# Designing a minibinder against an acetyltransferase domain protein

A tryptophan projected from a helix of the target, an acetyltransferase domain containing protein, with a leucine and an isoleucine beside it. An 87-residue minibinder was modelled against this greasy patch. Every structure and verdict here came from prediction, and none was checked by experiment.

Target sequence: MGIVVRRITCREAWENPAWPKIVKEYGEDVRYPDLEPDPDYQEYLWLEIKGTLHSVGAFDDDRLVGFVNYVTTTIPHFKAKRLASSESLWVDLDYRKGGVGRALIEAAERFAKEDGCYGFYWGVKKGTRAEKLFEKVATPMNVLFWKKL

Starting binder: GIGDEEIAEKVRRALKELSESKDPIERLIAQHVLTFLEEAVSGGPGAEEAEEALRGFVKYHEAFPETFEKEKEEWEALVELLKELLA

Predicted complex (target, then binder):
Amino acid sequence: MGIVVRRITCREAWENPAWPKIVKEYGEDVRYPDLEPDPDYQEYLWLEIKGTLHSVGAFDDDRLVGFVNYVTTTIPHFKAKRLASSESLWVDLDYRKGGVGRALIEAAERFAKEDGCYGFYWGVKKGTRAEKLFEKVATPMNVLFWKKL
Amino acid sequence: GIGDEEIAEKVRRALKELSESKDPIERLIAQHVLTFLEEAVSGGPGAEEAEEALRGFVKYHEAFPETFEKEKEEWEALVELLKELLA
């Protein structure tokens, strides 16, 4: 019955039966004008092994129905503060009204805190349900602009 | 310690063998860990950070055993050598 939320690896996500659906749905979610998603799987694995990239998955039985990836780093501007920053957040369309997204966010924040992170930057696409969620639970700090060079 | 050349050479050889794994994920992992090892033993300006990456890898292996299932026994032997090197 319940959704299980836990740490996962890139390999676990990529080998999940849901992965082809995930690639299609997430690819549509993150498309920018003039920038097509083309994930570099080797780089994801490199960052994971370095301890920079972390992944959390939500499972309905064995099916991956949501995930979050975040990176951790220290930034010289904030000496001695380890920070987490979202890299991706996805929830299966059929599960978007059942609290899976909130459960993923809360788990990622808990895991990042356990890993010594002081704070968590969440990036979300403008105009989405996720933006409205974060307006309630976090401080808007920055805007991100895209400009092709 | 990380300066133990005999243990470091054993770790290097084990990683080179794992870098020939038929499993593409475990092959890439081995190549990445080999990069950490070479930087850690170099004495250069990335060595301390690379040593921390090796310590992180030991924890990663413990946390996610299914990632290493195809070459399970070789990874277990490697990690024991790596723990000895990092001691």

The binder's second helix covered the patch, formed by target Leu45, Trp46 and Ile49, while its third helix and two loops met the surrounding surface. Each step made one mutation in the incumbent, the best design so far, and only an improvement was carried forward.

## The hydrophobic patch and its border

Step 1 put valine in place of binder Phe64, a loop residue resting on target Thr9. The mutant underperformed in silico and could not be docked with confidence. Valine probably lacked the reach of the ring.

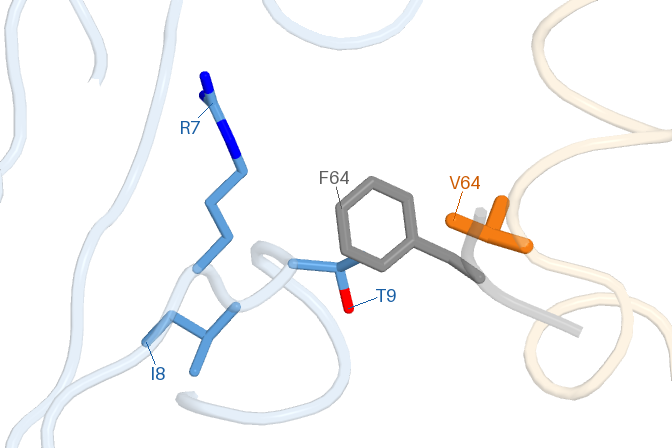
Valine in place of Phe64 near target Arg7, Ile8 and Thr9, with the old side chain gray, the new one orange and target residues blue. These views use one predicted model apiece and draw its polar contacts as dashes; the text counts only contacts that most of the models share.

Step 2 tried valine in place of His32, which lay against target Trp46 and Ile49 from the binder's second helix. This was predicted to be harmless, though no improvement. Valine kept both contacts and added target Gln42, suggesting that the imidazole was dispensable.

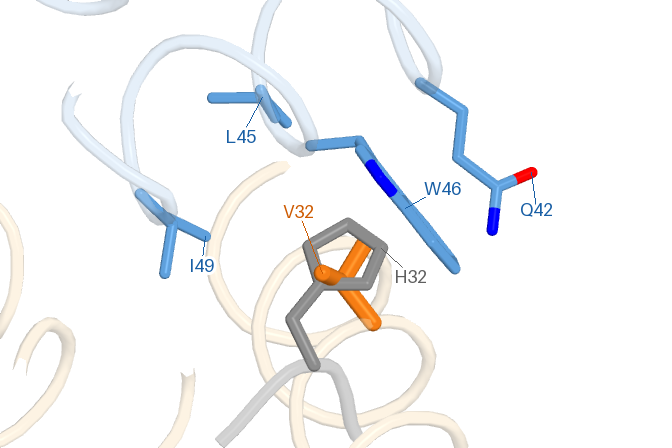
Valine in place of His32, with target Gln42, Leu45, Trp46 and Ile49.

On the same helix, binder Ile29 touched target Leu45 and Ile49, and step 3 substituted tryptophan. The modelled interface deteriorated sharply, leaving no reliable pose. The rigid indole was probably too bulky for the space.

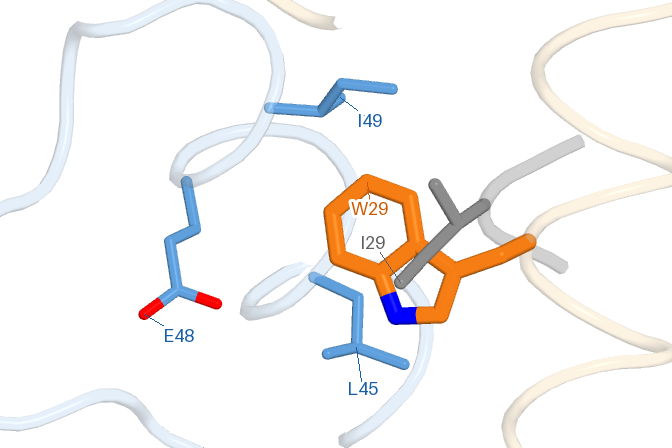
Tryptophan in place of Ile29, with target Leu45, Glu48 and Ile49.

Step 4 placed glutamate at Tyr60, in the binder's third helix, where the tyrosine packed against target Glu48 and Ile49 and hydrogen-bonded to the former. The mutation was predicted to be very harmful, and the binder's placement became uncertain. Removing the ring while bringing a negative charge toward Glu48 was the likely cause.

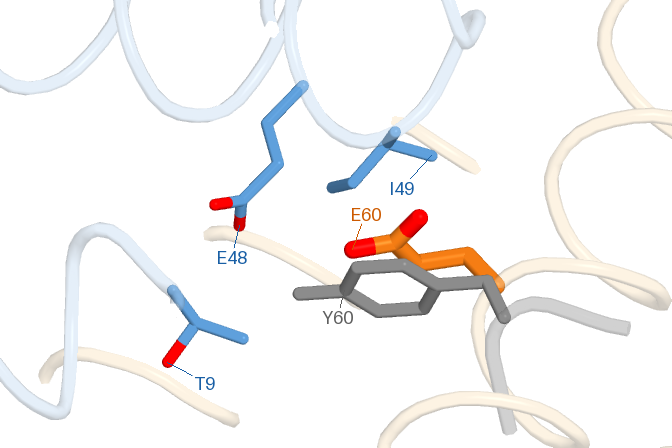
Glutamate in place of Tyr60, with target Thr9, Glu48 and Ile49.

Step 5 introduced methionine in place of binder Leu28, a second-helix neighbour of target Gln42 and Leu45. The modelled interface held level. Methionine, flexible and similar in size, made the same contacts.

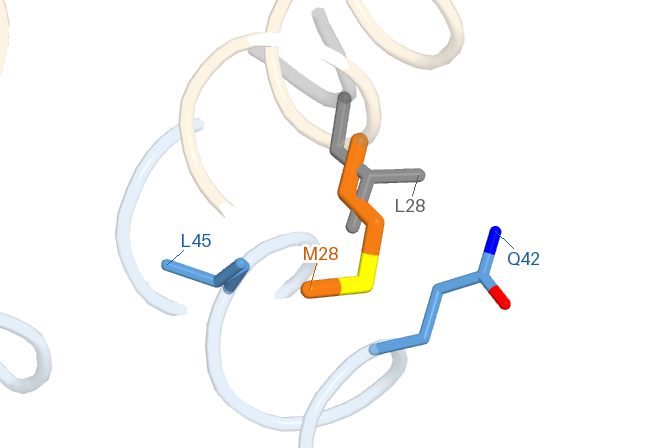
Methionine in place of Leu28, with target Gln42 and Leu45.

In step 6, phenylalanine took the place of that same leucine against target Gln42 and Leu45. It underperformed in silico, with no trustworthy pose. Since methionine had been tolerated, the stiff, broad ring seemed to be the difficulty.

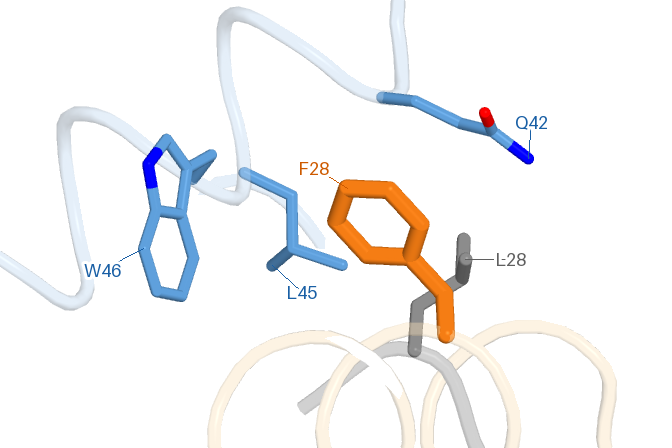
Phenylalanine in place of Leu28, with target Gln42, Leu45 and Trp46.

## Along the target helix

Binder Gly56, in the third helix, made no consistent contact with the target, and step 7 replaced it with asparagine. The modelled interface improved, and this design became the incumbent. Asparagine packed against target Lys50 and hydrogen-bonded to its backbone, plausibly satisfying a group left exposed at the helix end. Binder Glu49 also formed a salt bridge with that lysine, and binder His32 bonded to the backbone of target Gln42.

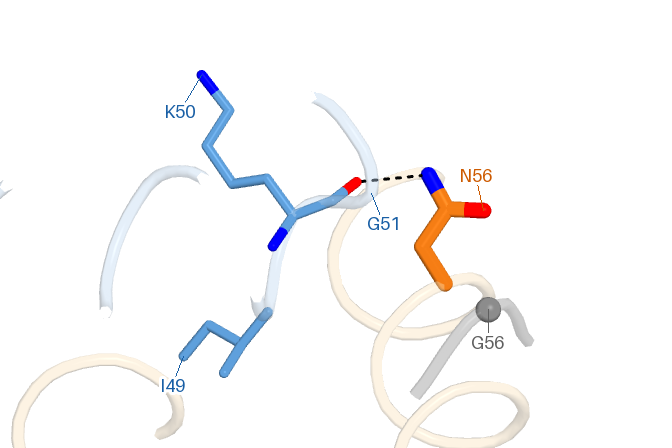
Asparagine in place of Gly56, with target Ile49, Lys50 and Gly51.

Step 8 put lysine in place of binder Ile29, which now touched only target Ile49. The design kept pace with the incumbent in silico. Lysine leaned on target Leu45 instead, its slender hydrocarbon stem apparently standing in for isoleucine.

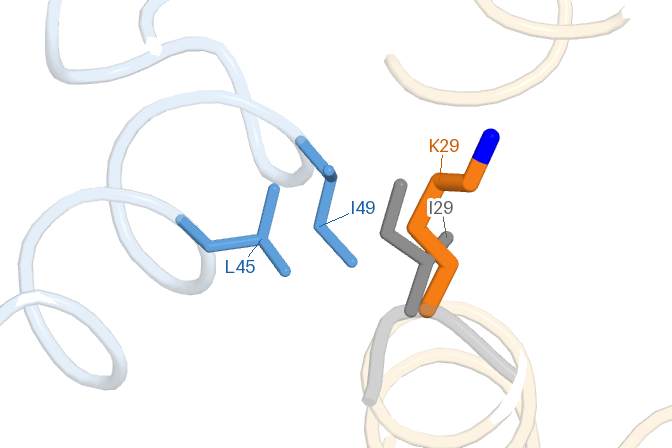
Lysine in place of Ile29, with target Leu45 and Ile49.

Step 9 tested lysine in place of binder Thr35, which met target Trp46 from the second helix. This was predicted to be harmful. Lysine still touched the tryptophan, so the contacts offered no clear explanation.

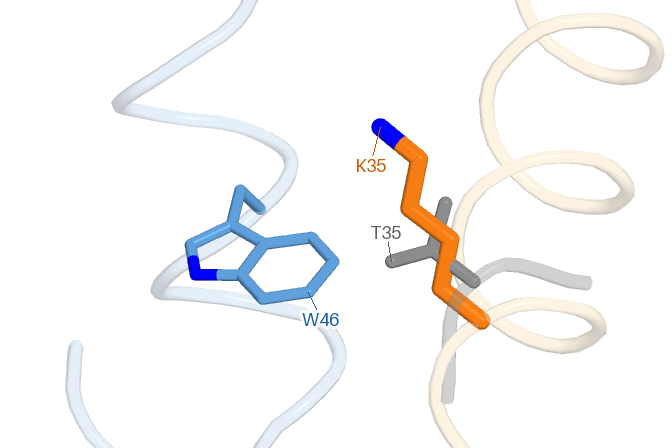
Lysine in place of Thr35, with target Trp46.

Binder Phe57, in the third helix, only grazed target Ile49 before step 10 made it tryptophan. The mutant underperformed badly in silico. Although the indole packed against Ile49, target Lys50 lost its salt bridge with binder Glu49 and its packing with binder Asn56. The larger ring may have displaced its neighbours.

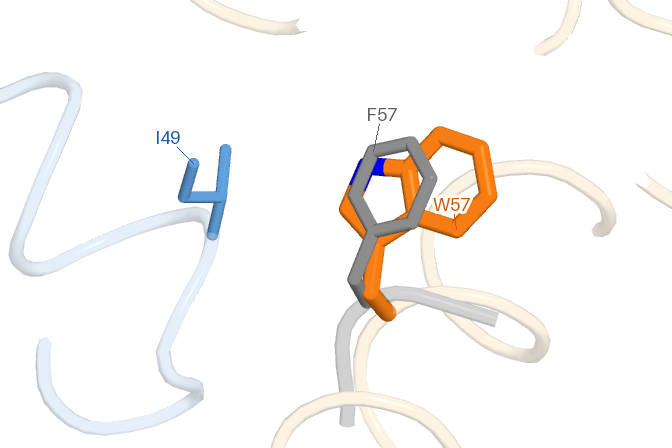
Tryptophan in place of Phe57, with target Ile49.

## Around target Arg11

Step 11 put tyrosine in place of Asp23, a binder loop residue salt-bridged to target Arg11. The modelled interface deteriorated. Tyrosine found no lasting partner, so the lost charge pair probably mattered.

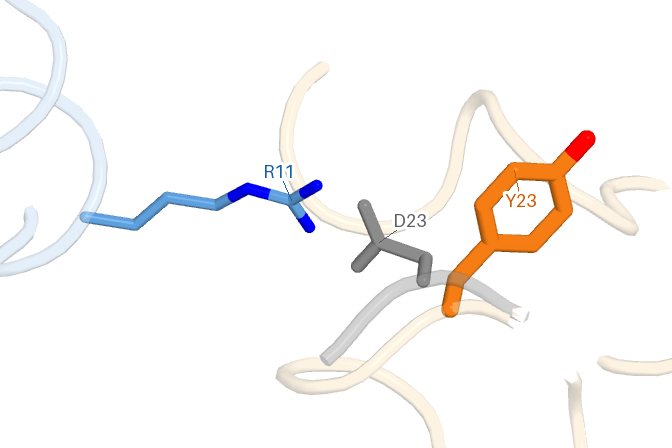
Tyrosine in place of Asp23, with target Arg11.

Step 12 tried leucine in place of Ile25, which nestled against target Arg11, Trp14 and Leu45 from the binder's second helix. The prediction was that this was severely harmful. Leucine missed Trp14, and binder His32 lost its hydrogen bond to target Gln42. The two side chains are isomers, so the position of the branch evidently counted.

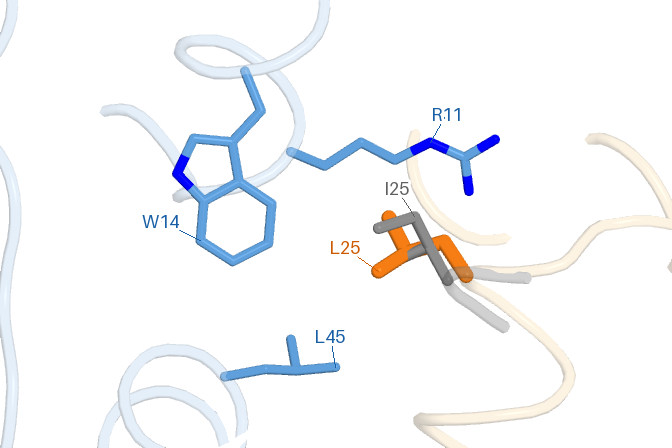
Leucine in place of Ile25, with target Arg11, Trp14 and Leu45.

Binder Lys70, in a loop, scarcely brushed target Arg11, and step 13 exchanged it for arginine. The mutation was predicted to be harmless but brought no gain. Arginine made no regular target contact, as might be expected at the fringe.

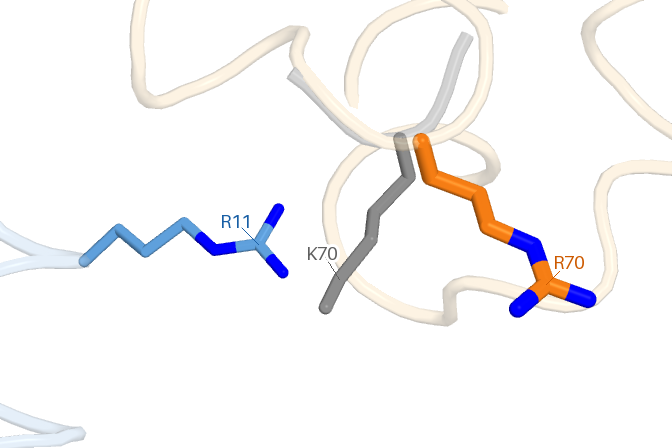
Arginine in place of Lys70, with target Arg11.

## Across the site, from target Thr9 to Trp46

Step 14 put glutamate in place of binder Ile29, the neighbour of target Ile49. The modelled interface deteriorated greatly. The carboxylate sat close to target Glu48, and because lysine had been tolerated here, repulsion was a likelier cause than charge as such.

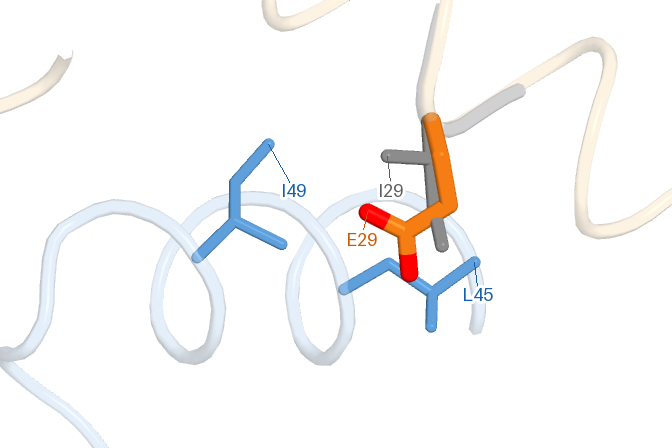
Glutamate in place of Ile29, with target Leu45 and Ile49.

Step 15 introduced valine in place of Thr67, a binder loop residue that packed against target Arg11 and shared a backbone hydrogen bond with it. The mutant outperformed the incumbent in silico and succeeded it. Valine kept that bond and packed against target Thr9, where a methyl may have fitted better than a hydroxyl. The gain came even though binder Glu26 lost its salt bridge to target Arg11.

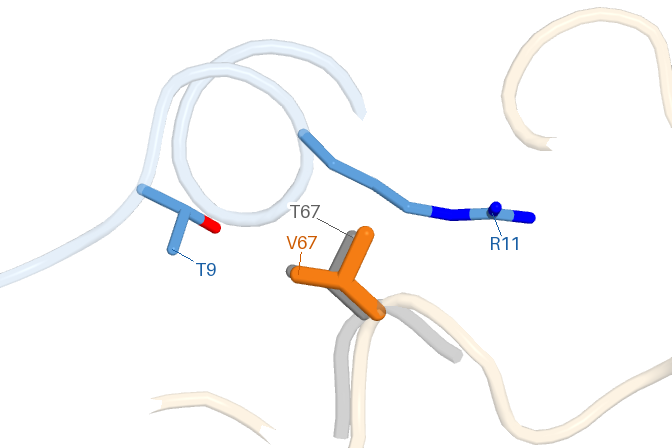
Valine in place of Thr67, with target Thr9 and Arg11.

Step 16 placed phenylalanine at binder His32, which by then touched target Gln42, Leu45, Trp46 and Ile49 and hydrogen-bonded to the Gln42 backbone. Predicted to be helpful, the mutation was carried forward. Phenylalanine touched only Leu45 and Trp46, but a broad nonpolar ring probably covered them better than histidine or the small valine had.

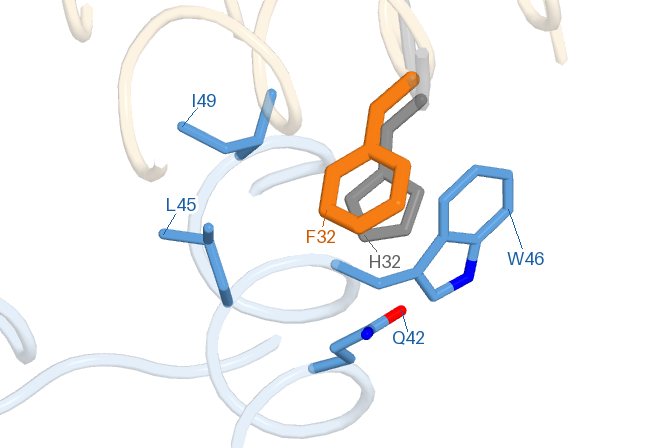
Phenylalanine in place of His32, with target Gln42, Leu45, Trp46 and Ile49.

Step 17 put glutamate in place of binder Phe32, against target Leu45 and Trp46. The design underperformed by a wide margin in silico. Glutamate kept both contacts and hydrogen-bonded to the Trp46 backbone, yet that presumably could not repay the cost of burying a charge on a greasy surface.

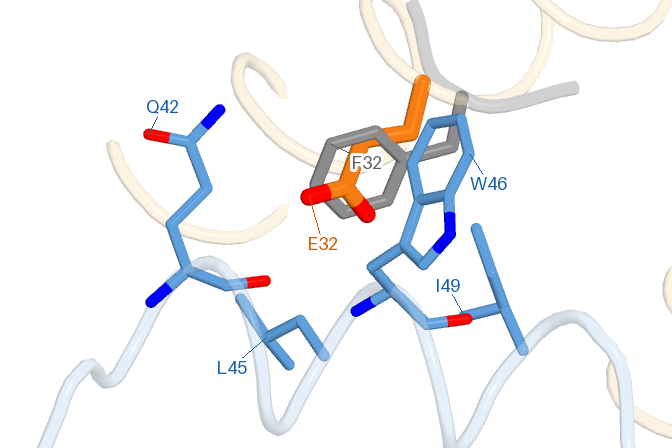
Glutamate in place of Phe32, with target Gln42, Leu45, Trp46 and Ile49.

## The whole interface

The best design came from step 16 and carried Asn56, Val67 and Phe32. It far outperformed the starting binder in silico, and its interface was predicted with confidence.

Final binder: GIGDEEIAEKVRRALKELSESKDPIERLIAQFVLTFLEEAVSGGPGAEEAEEALRNFVKYHEAFPEVFEKEKEEWEALVELLKELLA

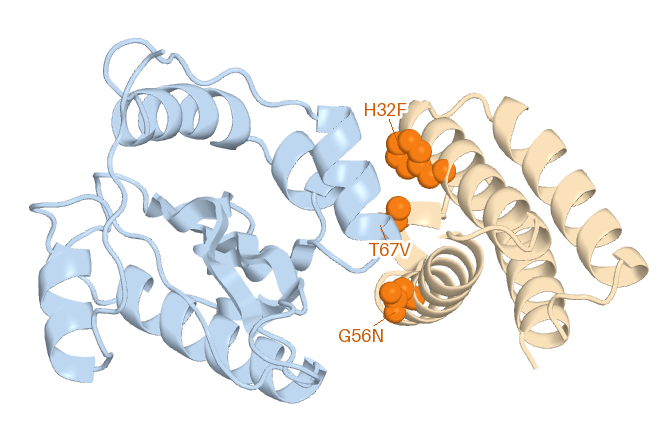
The final complex, with the target pale blue, the binder pale orange and the side chains that differ from the start as orange spheres.

The predictions favored nonpolar cover for target Leu45, Trp46 and Ile49. On the binder, that meant phenylalanine at 32, leucine or methionine at 28, and isoleucine at 29, where lysine also served. Binder Thr35 and the unmutated Phe36 completed the cover of Trp46.

Around that core, the models preferred binder Asp23 paired with target Arg11, and binder Ile25 reaching target Trp14. They also favored binder Asn56 at the backbone of target Lys50, binder Tyr60 beside target Glu48, and binder Phe64 and Val67 against target Thr9.

The predictions argued against larger rings at binder positions 28, 29 and 57, glutamate at 29, 32 or 60, lysine at 35, and even the modest exchange of isoleucine for leucine at 25.